Redesigning a nanobody against ZapA

The target is the bacterial cell division protein ZapA: MAKINKVEVEIFGNTYTIRGDEDPKYIKEVAEYVDKEMRQITERIPNLSTDKVAILVALNIADEFFKMKEFISKKIAFLVKKIDEELKEPG

The starting nanobody, numbered sequentially rather than by an antibody scheme, is: QVQLVESGGGLVQAGGSLRLSCAASGFPVIINDSAWYRQAPGKEREWVAAILGLEGSTRYADSVKGRFTISRDNAKNTVYLQMNSLKPEDTAVYYCNVERKRIYVGAIDYWGQGTQVTVSA

Predicted starting complex, target first:
Amino acid sequence: MAKINKVEVEIFGNTYTIRGDEDPKYIKEVAEYVDKEMRQITERIPNLSTDKVAILVALNIADEFFKMKEFISKKIAFLVKKIDEELKEPG
Amino acid sequence: QVQLVESGGGLVQAGGSLRLSCAASGFPVIINDSAWYRQAPGKEREWVAAILGLEGSTRYADSVKGRFTISRDNAKNTVYLQMNSLKPEDTAVYYCNVERKRIYVGAIDYWGQGTQVTVSA
Repeated sequence: MAKINKVEVEIFGNTYTIRGDEDPKYIKEVAEYVDKEMRQITERIPNLSTDKVAILVALNIADEFFKMKEFISKKIAFLVKKIDEELKEPG
Repeated sequence: QVQLVESGGGLVQAGGSLRLSCAASGFPVIINDSAWYRQAPGKEREWVAAILGLEGSTRYADSVKGRFTISRDNAKNTVYLQMNSLKPEDTAVYYCNVERKRIYVGAIDYWGQGTQVTVSA
């Protein structure tokens, strides 16, 4: 069982304390990912409020999640079809 | 940090083969558009090949059709360019490009630093 950890991270210039049972290195990687995404938006559109930048990051992360989920689903469906074809071919 | 790192370049005799790799970190390549470009000395950078989006459709410049194959490996988050039947005119610095589609702000292009391919007669 993992311990409950307290991890300090910096996201878009602000420090947060995150509590959880995940590996501290993993929590820092997640925070760094979000920080990078927020800064990328600010490079393109200076002067957006921090809350709007955060919403756009959430939308982009969700978009990538759904696209990866679709990719995995298609791959699973293809593999199942291939297995079914193998089972129908008499030896 | 987002990075594209090319490797696999080198010196090869005409008729030979090389496989270029472009390892990406910081975002997934499989759902984005990936391409290879090349720039010979004194020339403009030119497009070579692309593998597009989730569907993985491939496109090739006429000068490399039938000789080059673009592919990718999701597990390694890497894009490949297999180059066969190499000619001296393929000599160039080869650059990896990934276009990442973003909601609202549009597409963002990432570029590697390039890998040298030299084909001797």

No binding measurements enter this account; every structure and outcome is predicted.

1. Will ZapA be bound less tightly after replacing the nanobody's Arg100 with Met and Arg102 with His? Yes, less tightly, the prediction says. In the starting design, our first reference, both CDR3 arginines form salt bridges with ZapA's Glu37 and Glu64. Met is uncharged and His mostly so, which probably sacrifices this pairing. The mutant has no reliably modelled position on the target and is set aside.

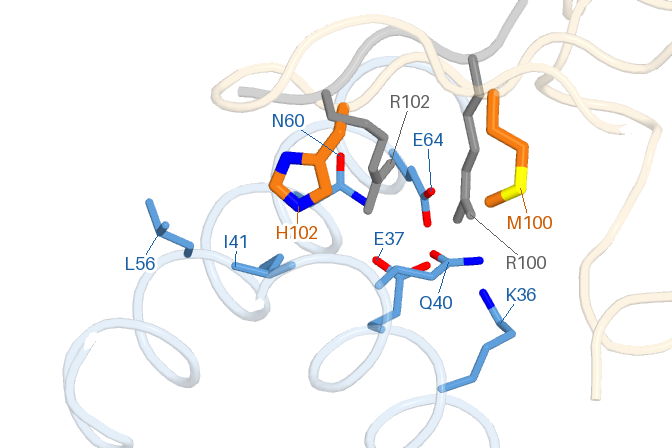
Arg100 to Met and Arg102 to His near ZapA's Glu37, Asn60 and Glu64, with old side chains gray, new ones orange and target residues blue. Here and below, any dashes link polar atoms that lie close in one sampled model; only those that persist from model to model count as bonds in the text.

2. Should we expect Ile31 to Val with Arg102 to Gly to leave binding intact, or change it? Change it for the worse, by prediction. Ile31, in CDR1, lies against ZapA's Glu64, Lys67 and Met68. Val shortens that side chain, while Gly removes the charged one at 102 altogether. Either could contribute, and the mutant's placement is too uncertain to tell. The reference stays.

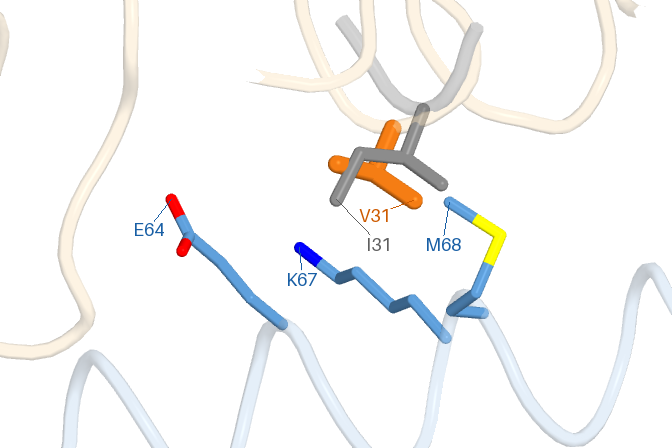
Ile31 to Val beside ZapA's Glu64, Lys67 and Met68.

3. Would Pro28 to Asp with Arg100 to Gln help or hurt the modelled interaction? Hurt. Pro28, in CDR1, rests on ZapA's Met68, a nonpolar partner ill suited to Asp. Gln could hydrogen-bond, as Arg100 does with the target's Tyr33, but cannot form salt bridges. No dependable complex emerges, and neither replacement is kept.

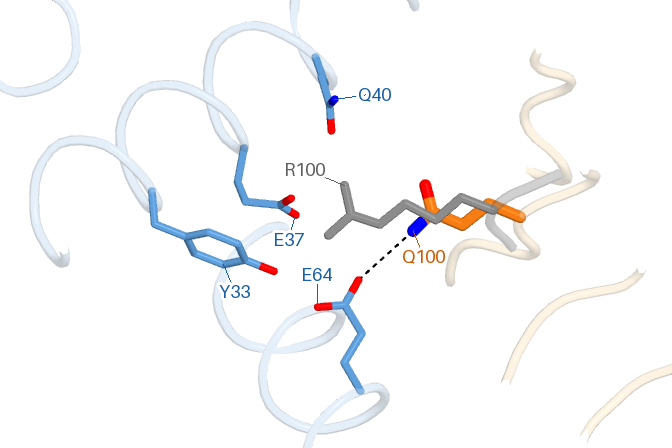
Arg100 to Gln among ZapA's Tyr33, Glu37, Gln40 and Glu64.

4. How would Leu54 to Arg with Ile108 to Pro change engagement with ZapA? They are predicted to weaken it. Leu54, in CDR2, touches the target's Glu70 and Phe71, and Ile108, in CDR3, touches its Gln40. Arg brings positive charge near ZapA's lysines, and Pro constrains the backbone. Both are plausible liabilities, but the mutant cannot be placed with confidence. The reference holds.

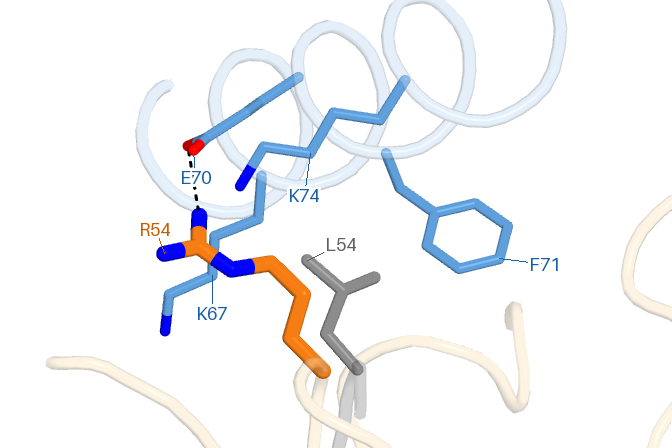
Leu54 to Arg near ZapA's Lys67, Glu70, Phe71 and Lys74.

5. Is Ile31 to Phe with Ile108 to Phe affinity-enhancing, affinity-reducing or affinity-neutral? Affinity-enhancing, as computed. Phe31 keeps ZapA's Glu64 and Met68 but leaves Lys67, while Phe108 reaches Arg44 as well as Gln40. Nearby, the nanobody's Pro28 moves from the target's Met68 to Tyr33, and its Leu54 trades Glu70 for Lys67 and Met68. Broad rings may cover these helical surfaces better, though neither can be credited alone. This mutant becomes the reference.

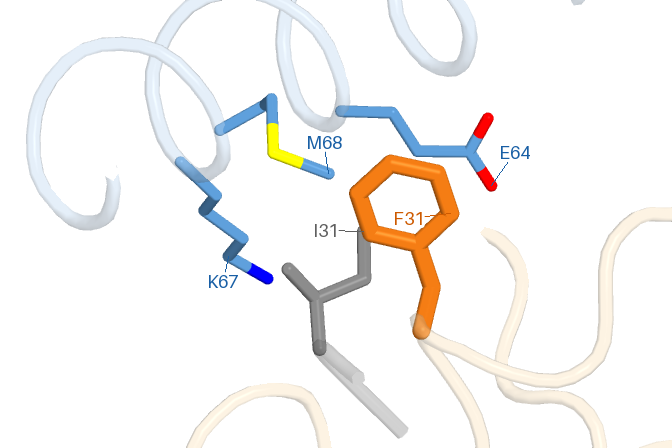
Ile31 to Phe beside ZapA's Glu64, Lys67 and Met68.

6. Will ZapA be bound less tightly after Tyr104 to Gly? No, more tightly, according to the prediction. The CDR3 tyrosine leans on the target's Ile45 and Leu56, which Gly only grazes. The nanobody's Val105 also loses a backbone hydrogen bond to ZapA's Arg44, so the contacts do not explain the gain. Perhaps Gly lets the loop bend more comfortably. It joins the reference.

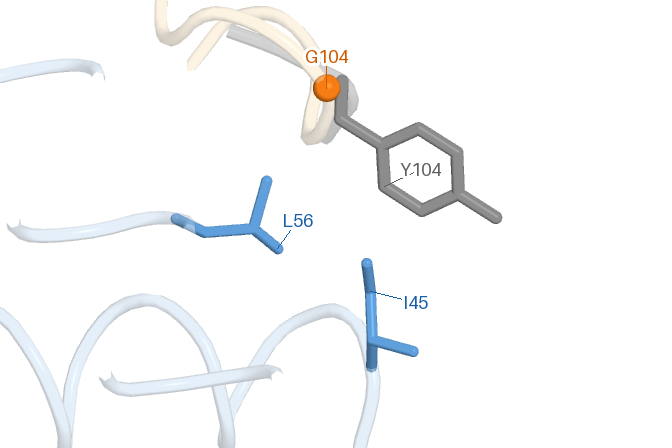
Tyr104 to Gly next to ZapA's Ile45 and Leu56.

7. Should we expect Arg100 to Asn with Ile103 to Val to preserve binding, or change it? The computed change is much for the worse. Arg100 now hydrogen-bonds to ZapA's Gln40 alongside its salt bridges, and Ile103 touches the target's Asp63 while its backbone bonds to Asn60. Short, neutral Asn seems the likelier problem, since Val retains the backbone groups, but no trustworthy arrangement is found. Both are dropped.

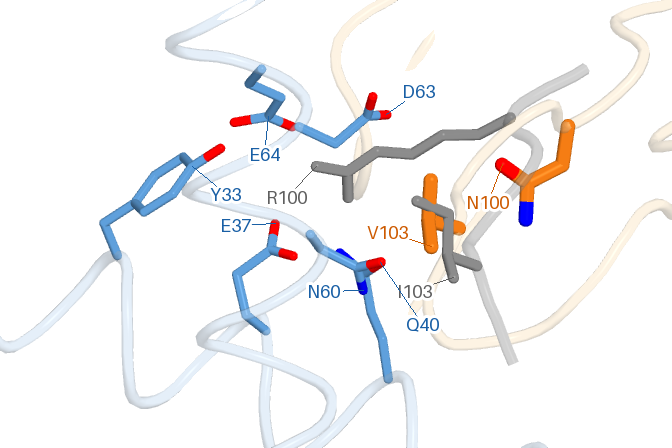
Arg100 to Asn and Ile103 to Val near ZapA's Glu37, Gln40, Asn60, Asp63 and Glu64.

8. Would Ile30 to Tyr with Gly104 to Ser help or hurt? Hurt, and badly, in the prediction. Tyr30 meets ZapA's Met68 as Ile did, and Ser104, like Gly, only brushes Ile45 and Leu56. The nanobody's Pro28 loses the target's Tyr33, while its Val105 regains the bond to Arg44. These shifts hardly explain so large a loss; reduced backbone freedom at 104 may contribute. The reference is unchanged.

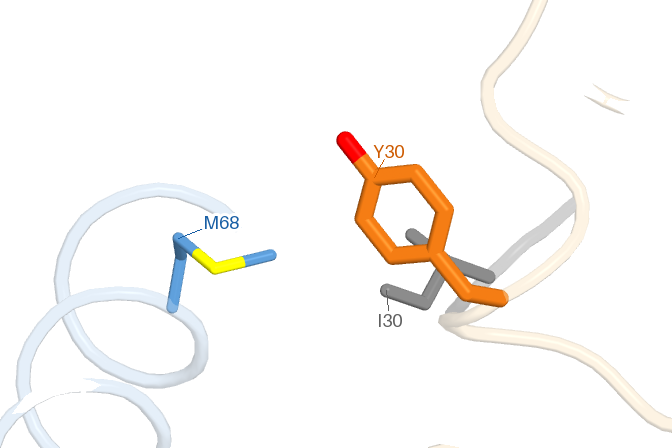
Ile30 to Tyr beside ZapA's Met68.

9. How would Val29 to Leu with Ala107 to Val change engagement? They strengthen the modelled engagement. Position 29, in CDR1, has no lasting target contact before or after, and position 107, in CDR3, keeps its backbone hydrogen bond to ZapA's Arg44. Elsewhere, the nanobody's Gly26 gains a backbone bond to the target's Gln40, and its Ile30 eases away from Met68. The larger side chains may act indirectly, by shaping the loops. Both enter the reference.

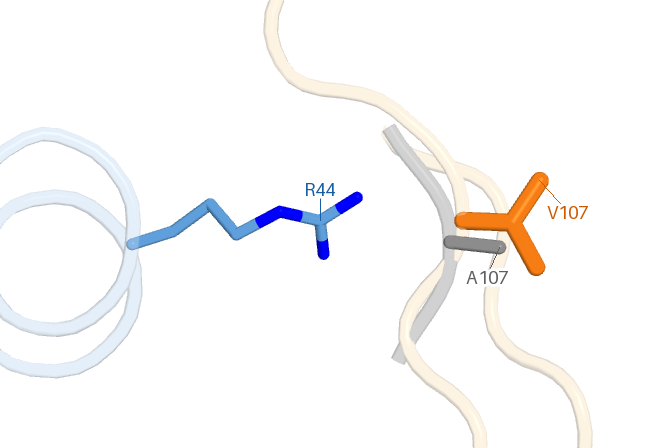
Ala107 to Val next to ZapA's Arg44.

10. How should we categorise the predicted effect of Pro28 to Arg with Arg100 to Tyr? Strongly affinity-reducing. Arg28 scarcely reaches ZapA's Tyr33, where Pro sat snugly. Tyr100 preserves the hydrogen bond to the target's Gln40 but not the salt bridges to Glu37 and Glu64, suggesting that hydrogen bonding cannot substitute for charge. The nanobody's Val107 also loses its bond to ZapA's Arg44, although its Tyr110 gains one. The mutant is discarded.

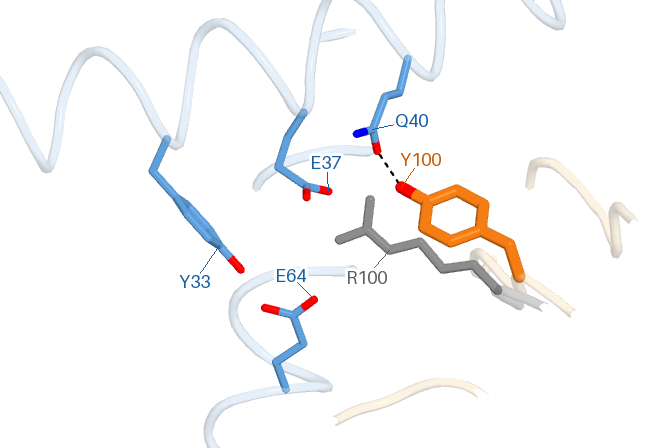
Arg100 to Tyr among ZapA's Tyr33, Glu37, Gln40 and Glu64.

11. Will ZapA be bound less tightly after Ile103 to Leu and Gly104 to Tyr? Yes, the prediction is for looser binding. Leu103 reproduces the contacts with the target's Asn60 and Asp63, and Tyr104 settles against Leu56 and Leu59, while the nanobody's Gly26 loses its bond to ZapA's Gln40. The added nonpolar contact brings no net benefit, consistent with the earlier preference for Gly104. We keep the reference.

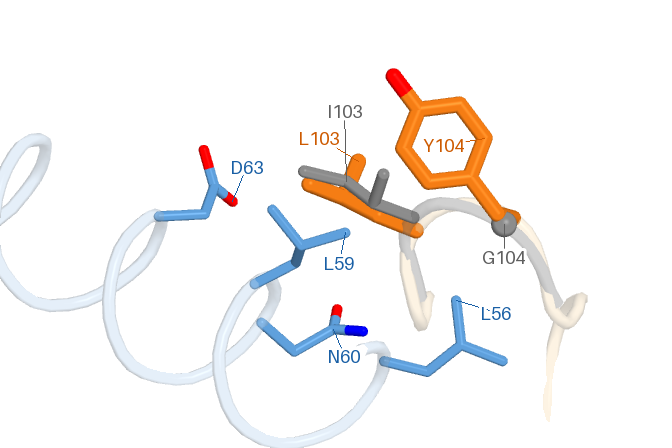
Ile103 to Leu and Gly104 to Tyr along ZapA's Leu56, Leu59, Asn60 and Asp63.

12. Should we expect Phe27 to Tyr with Gly106 to Gln to leave binding intact? No, a large change for the worse is predicted. Phe27, in CDR1, makes no steady contact with ZapA, and Gly106, in CDR3, just skims its Arg44. The mutant has no convincing placement. An added hydroxyl could disturb CDR1, or an added side chain could crowd CDR3. Neither is carried forward.

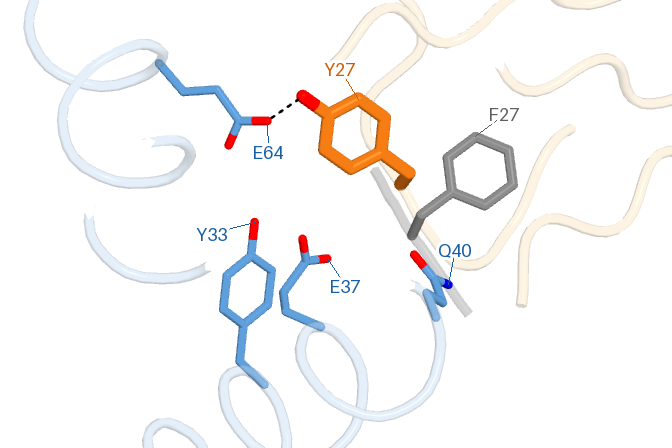
Phe27 to Tyr near ZapA's Tyr33, Glu37, Gln40 and Glu64.

13. Would Val105 to Asp with Val107 to Arg help or hurt the computed interaction? Hurt, severely. Val105, in CDR3, nestles against ZapA's Ile41 and Arg44; Asp gains a salt bridge with Arg44 but gives up Ile41. Arg107 loses the backbone bond to that same target arginine, which now also lies close to the like-charged Arg102 of the nanobody. The new bridge apparently cannot repay these costs, and the reference stands.

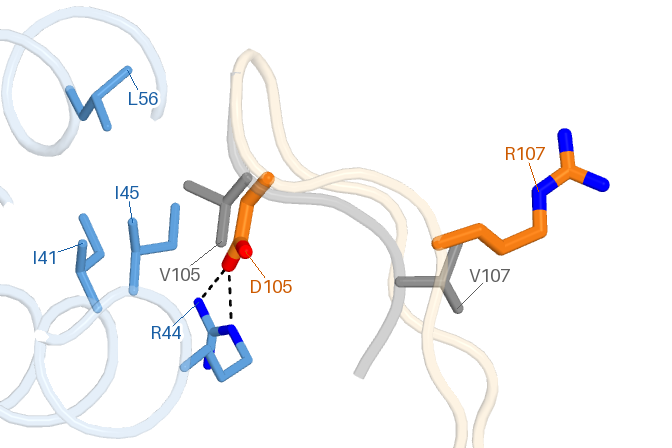
Val105 to Asp and Val107 to Arg around ZapA's Ile41, Arg44 and Ile45.

14. How would Gly26 to Ser with Ile30 to Val change engagement? They leave predicted engagement about the same. Ser26 gives up the backbone bond to ZapA's Gln40 and lightly touches Tyr33 and Lys36, while Val30, like Ile, makes only glancing contact with Met68. New hydrogen bonds, from the nanobody's Arg100 to the target's Tyr33 and from its Tyr110 to Gln40, may compensate. The reference is retained.

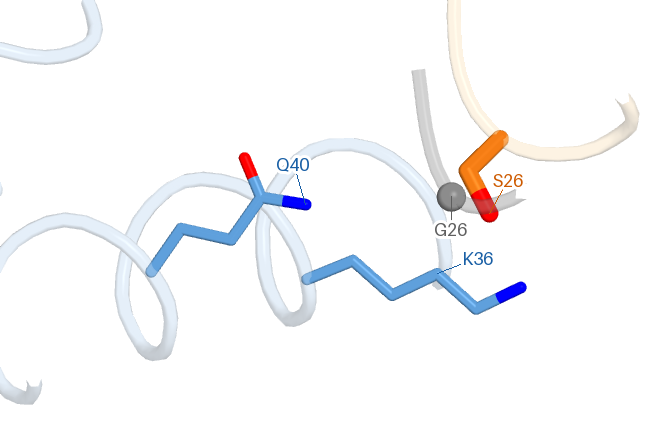
Gly26 to Ser near ZapA's Lys36 and Gln40.

15. Is Phe27 to Asp with Glu55 to Arg expected to enhance affinity, reduce it or be neutral? To reduce it. Asp27 puts a negative charge near ZapA's Glu37, where Phe had no steady contact. In CDR2, Glu55 lay against the target's Phe71, whereas Arg approaches the positive Lys74. Repulsion is plausible at both sites, and the nanobody's Arg102 also loses its salt bridge to ZapA's Glu64. Neither replacement stays.

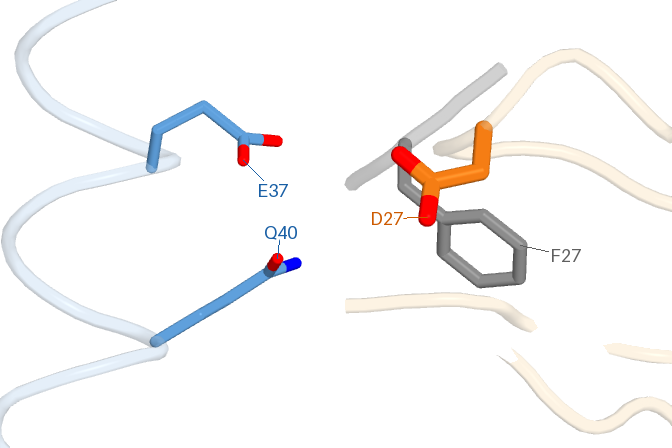
Phe27 to Asp near ZapA's Glu37 and Gln40.

16. Will ZapA be bound less tightly after Gly104 to Asp? Yes, less tightly, as modelled. Asp presses against the target's Leu56, which Gly hardly reaches, and a carboxylate is a poor partner for leucine. Yet mutants with Tyr or Ser here also trail Gly, so the shared cause may be the loop's need for a flexible residue without a side chain. Gly104 remains.

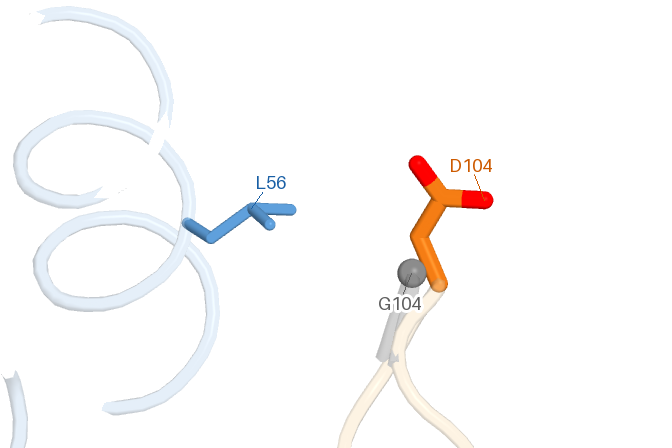
Gly104 to Asp beside ZapA's Leu56.

17. Should we expect Gly106 to Tyr to leave binding intact, or change it? Change it, greatly for the worse, by prediction. Gly106 sits at the edge of ZapA's Arg44, and with Tyr the complex can no longer be modelled reliably. This lone replacement suggests that the position lacks room for a large side chain or needs a backbone shape peculiar to Gly. The reference keeps its glycine.

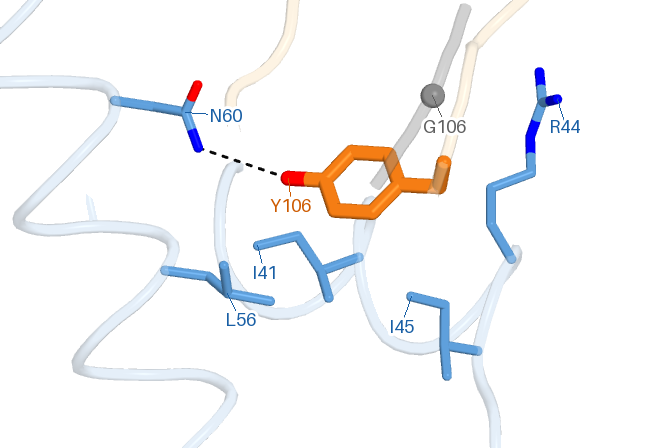
Gly106 to Tyr among ZapA's Ile41, Arg44, Ile45, Leu56 and Asn60.

18. Would Arg102 to Asn with Gly106 to Gln help or hurt? The prediction is that they hurt considerably. Asn lacks the charge and reach with which Arg102 pairs with ZapA's Glu37 and Glu64 and lies along Asn60. Gln again adds bulk at 106, near the target's Arg44. With no credible placement, the two effects cannot be separated, and both replacements are dropped.

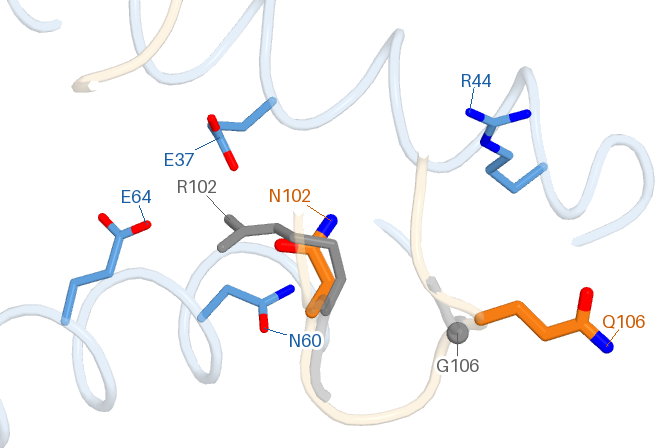
Arg102 to Asn and Gly106 to Gln near ZapA's Glu37, Arg44, Asn60 and Glu64.

19. How would Val107 to Ile with Tyr110 to Trp change engagement? Computed engagement is essentially unchanged. Ile107 keeps the backbone bond to ZapA's Arg44, and Trp110, in CDR3, makes fuller contact with Gln40 than Tyr did. However, the nanobody's Gly26 loses its bond to that glutamine, and its Leu54 leaves the target's Lys67. Gains and losses may cancel, and the reference is not replaced.

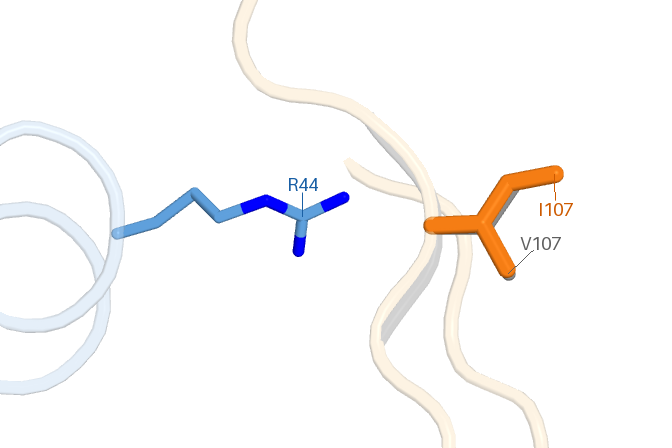
Val107 to Ile next to ZapA's Arg44.

The best design overall is mutant 9, carrying Val29 to Leu, Ile31 to Phe, Tyr104 to Gly, Ala107 to Val and Ile108 to Phe. Its predicted binding is far better than the starting nanobody's, though its modelled interface is only moderately confident. Its sequence is: QVQLVESGGGLVQAGGSLRLSCAASGFPLIFNDSAWYRQAPGKEREWVAAILGLEGSTRYADSVKGRFTISRDNAKNTVYLQMNSLKPEDTAVYYCNVERKRIGVGVFDYWGQGTQVTVSA

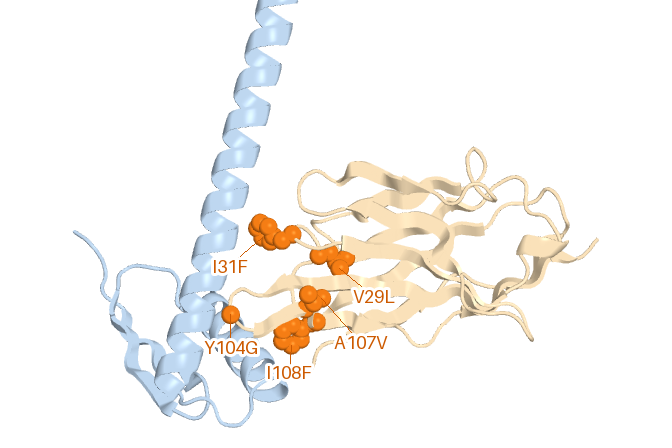
The final complex, with ZapA pale blue, the nanobody pale orange and side chains that differ from the start as orange spheres.

What does ZapA want from a binder? The predictions favor long, positive side chains at nanobody positions 100 and 102, facing the target's Glu37 and Glu64. Every mutant lacking either arginine fares worse, although each carries a second replacement.

Around this charged center, they favor nonpolar cover: Phe31 against ZapA's Glu64 and Met68, Phe108 against its Gln40 and Arg44, Val105 against its Ile41 and Arg44, Leu54 against its Lys67, Met68 and Phe71, and Pro28 against its Tyr33. The backbones of nanobody residues 103 and 107 hydrogen-bond to the target's Asn60 and Arg44, and Val or Ile appears to suit 107, with Leu at 29 possibly supporting CDR1.

Single replacements give the clearest evidence, and they favor Gly at 104 and 106, even where a side chain would add contact. The predictions argue against bulk at those two positions, against charging the valines at 105 and 107, and against placing like charges near ZapA's Glu37, Arg44 or Lys74.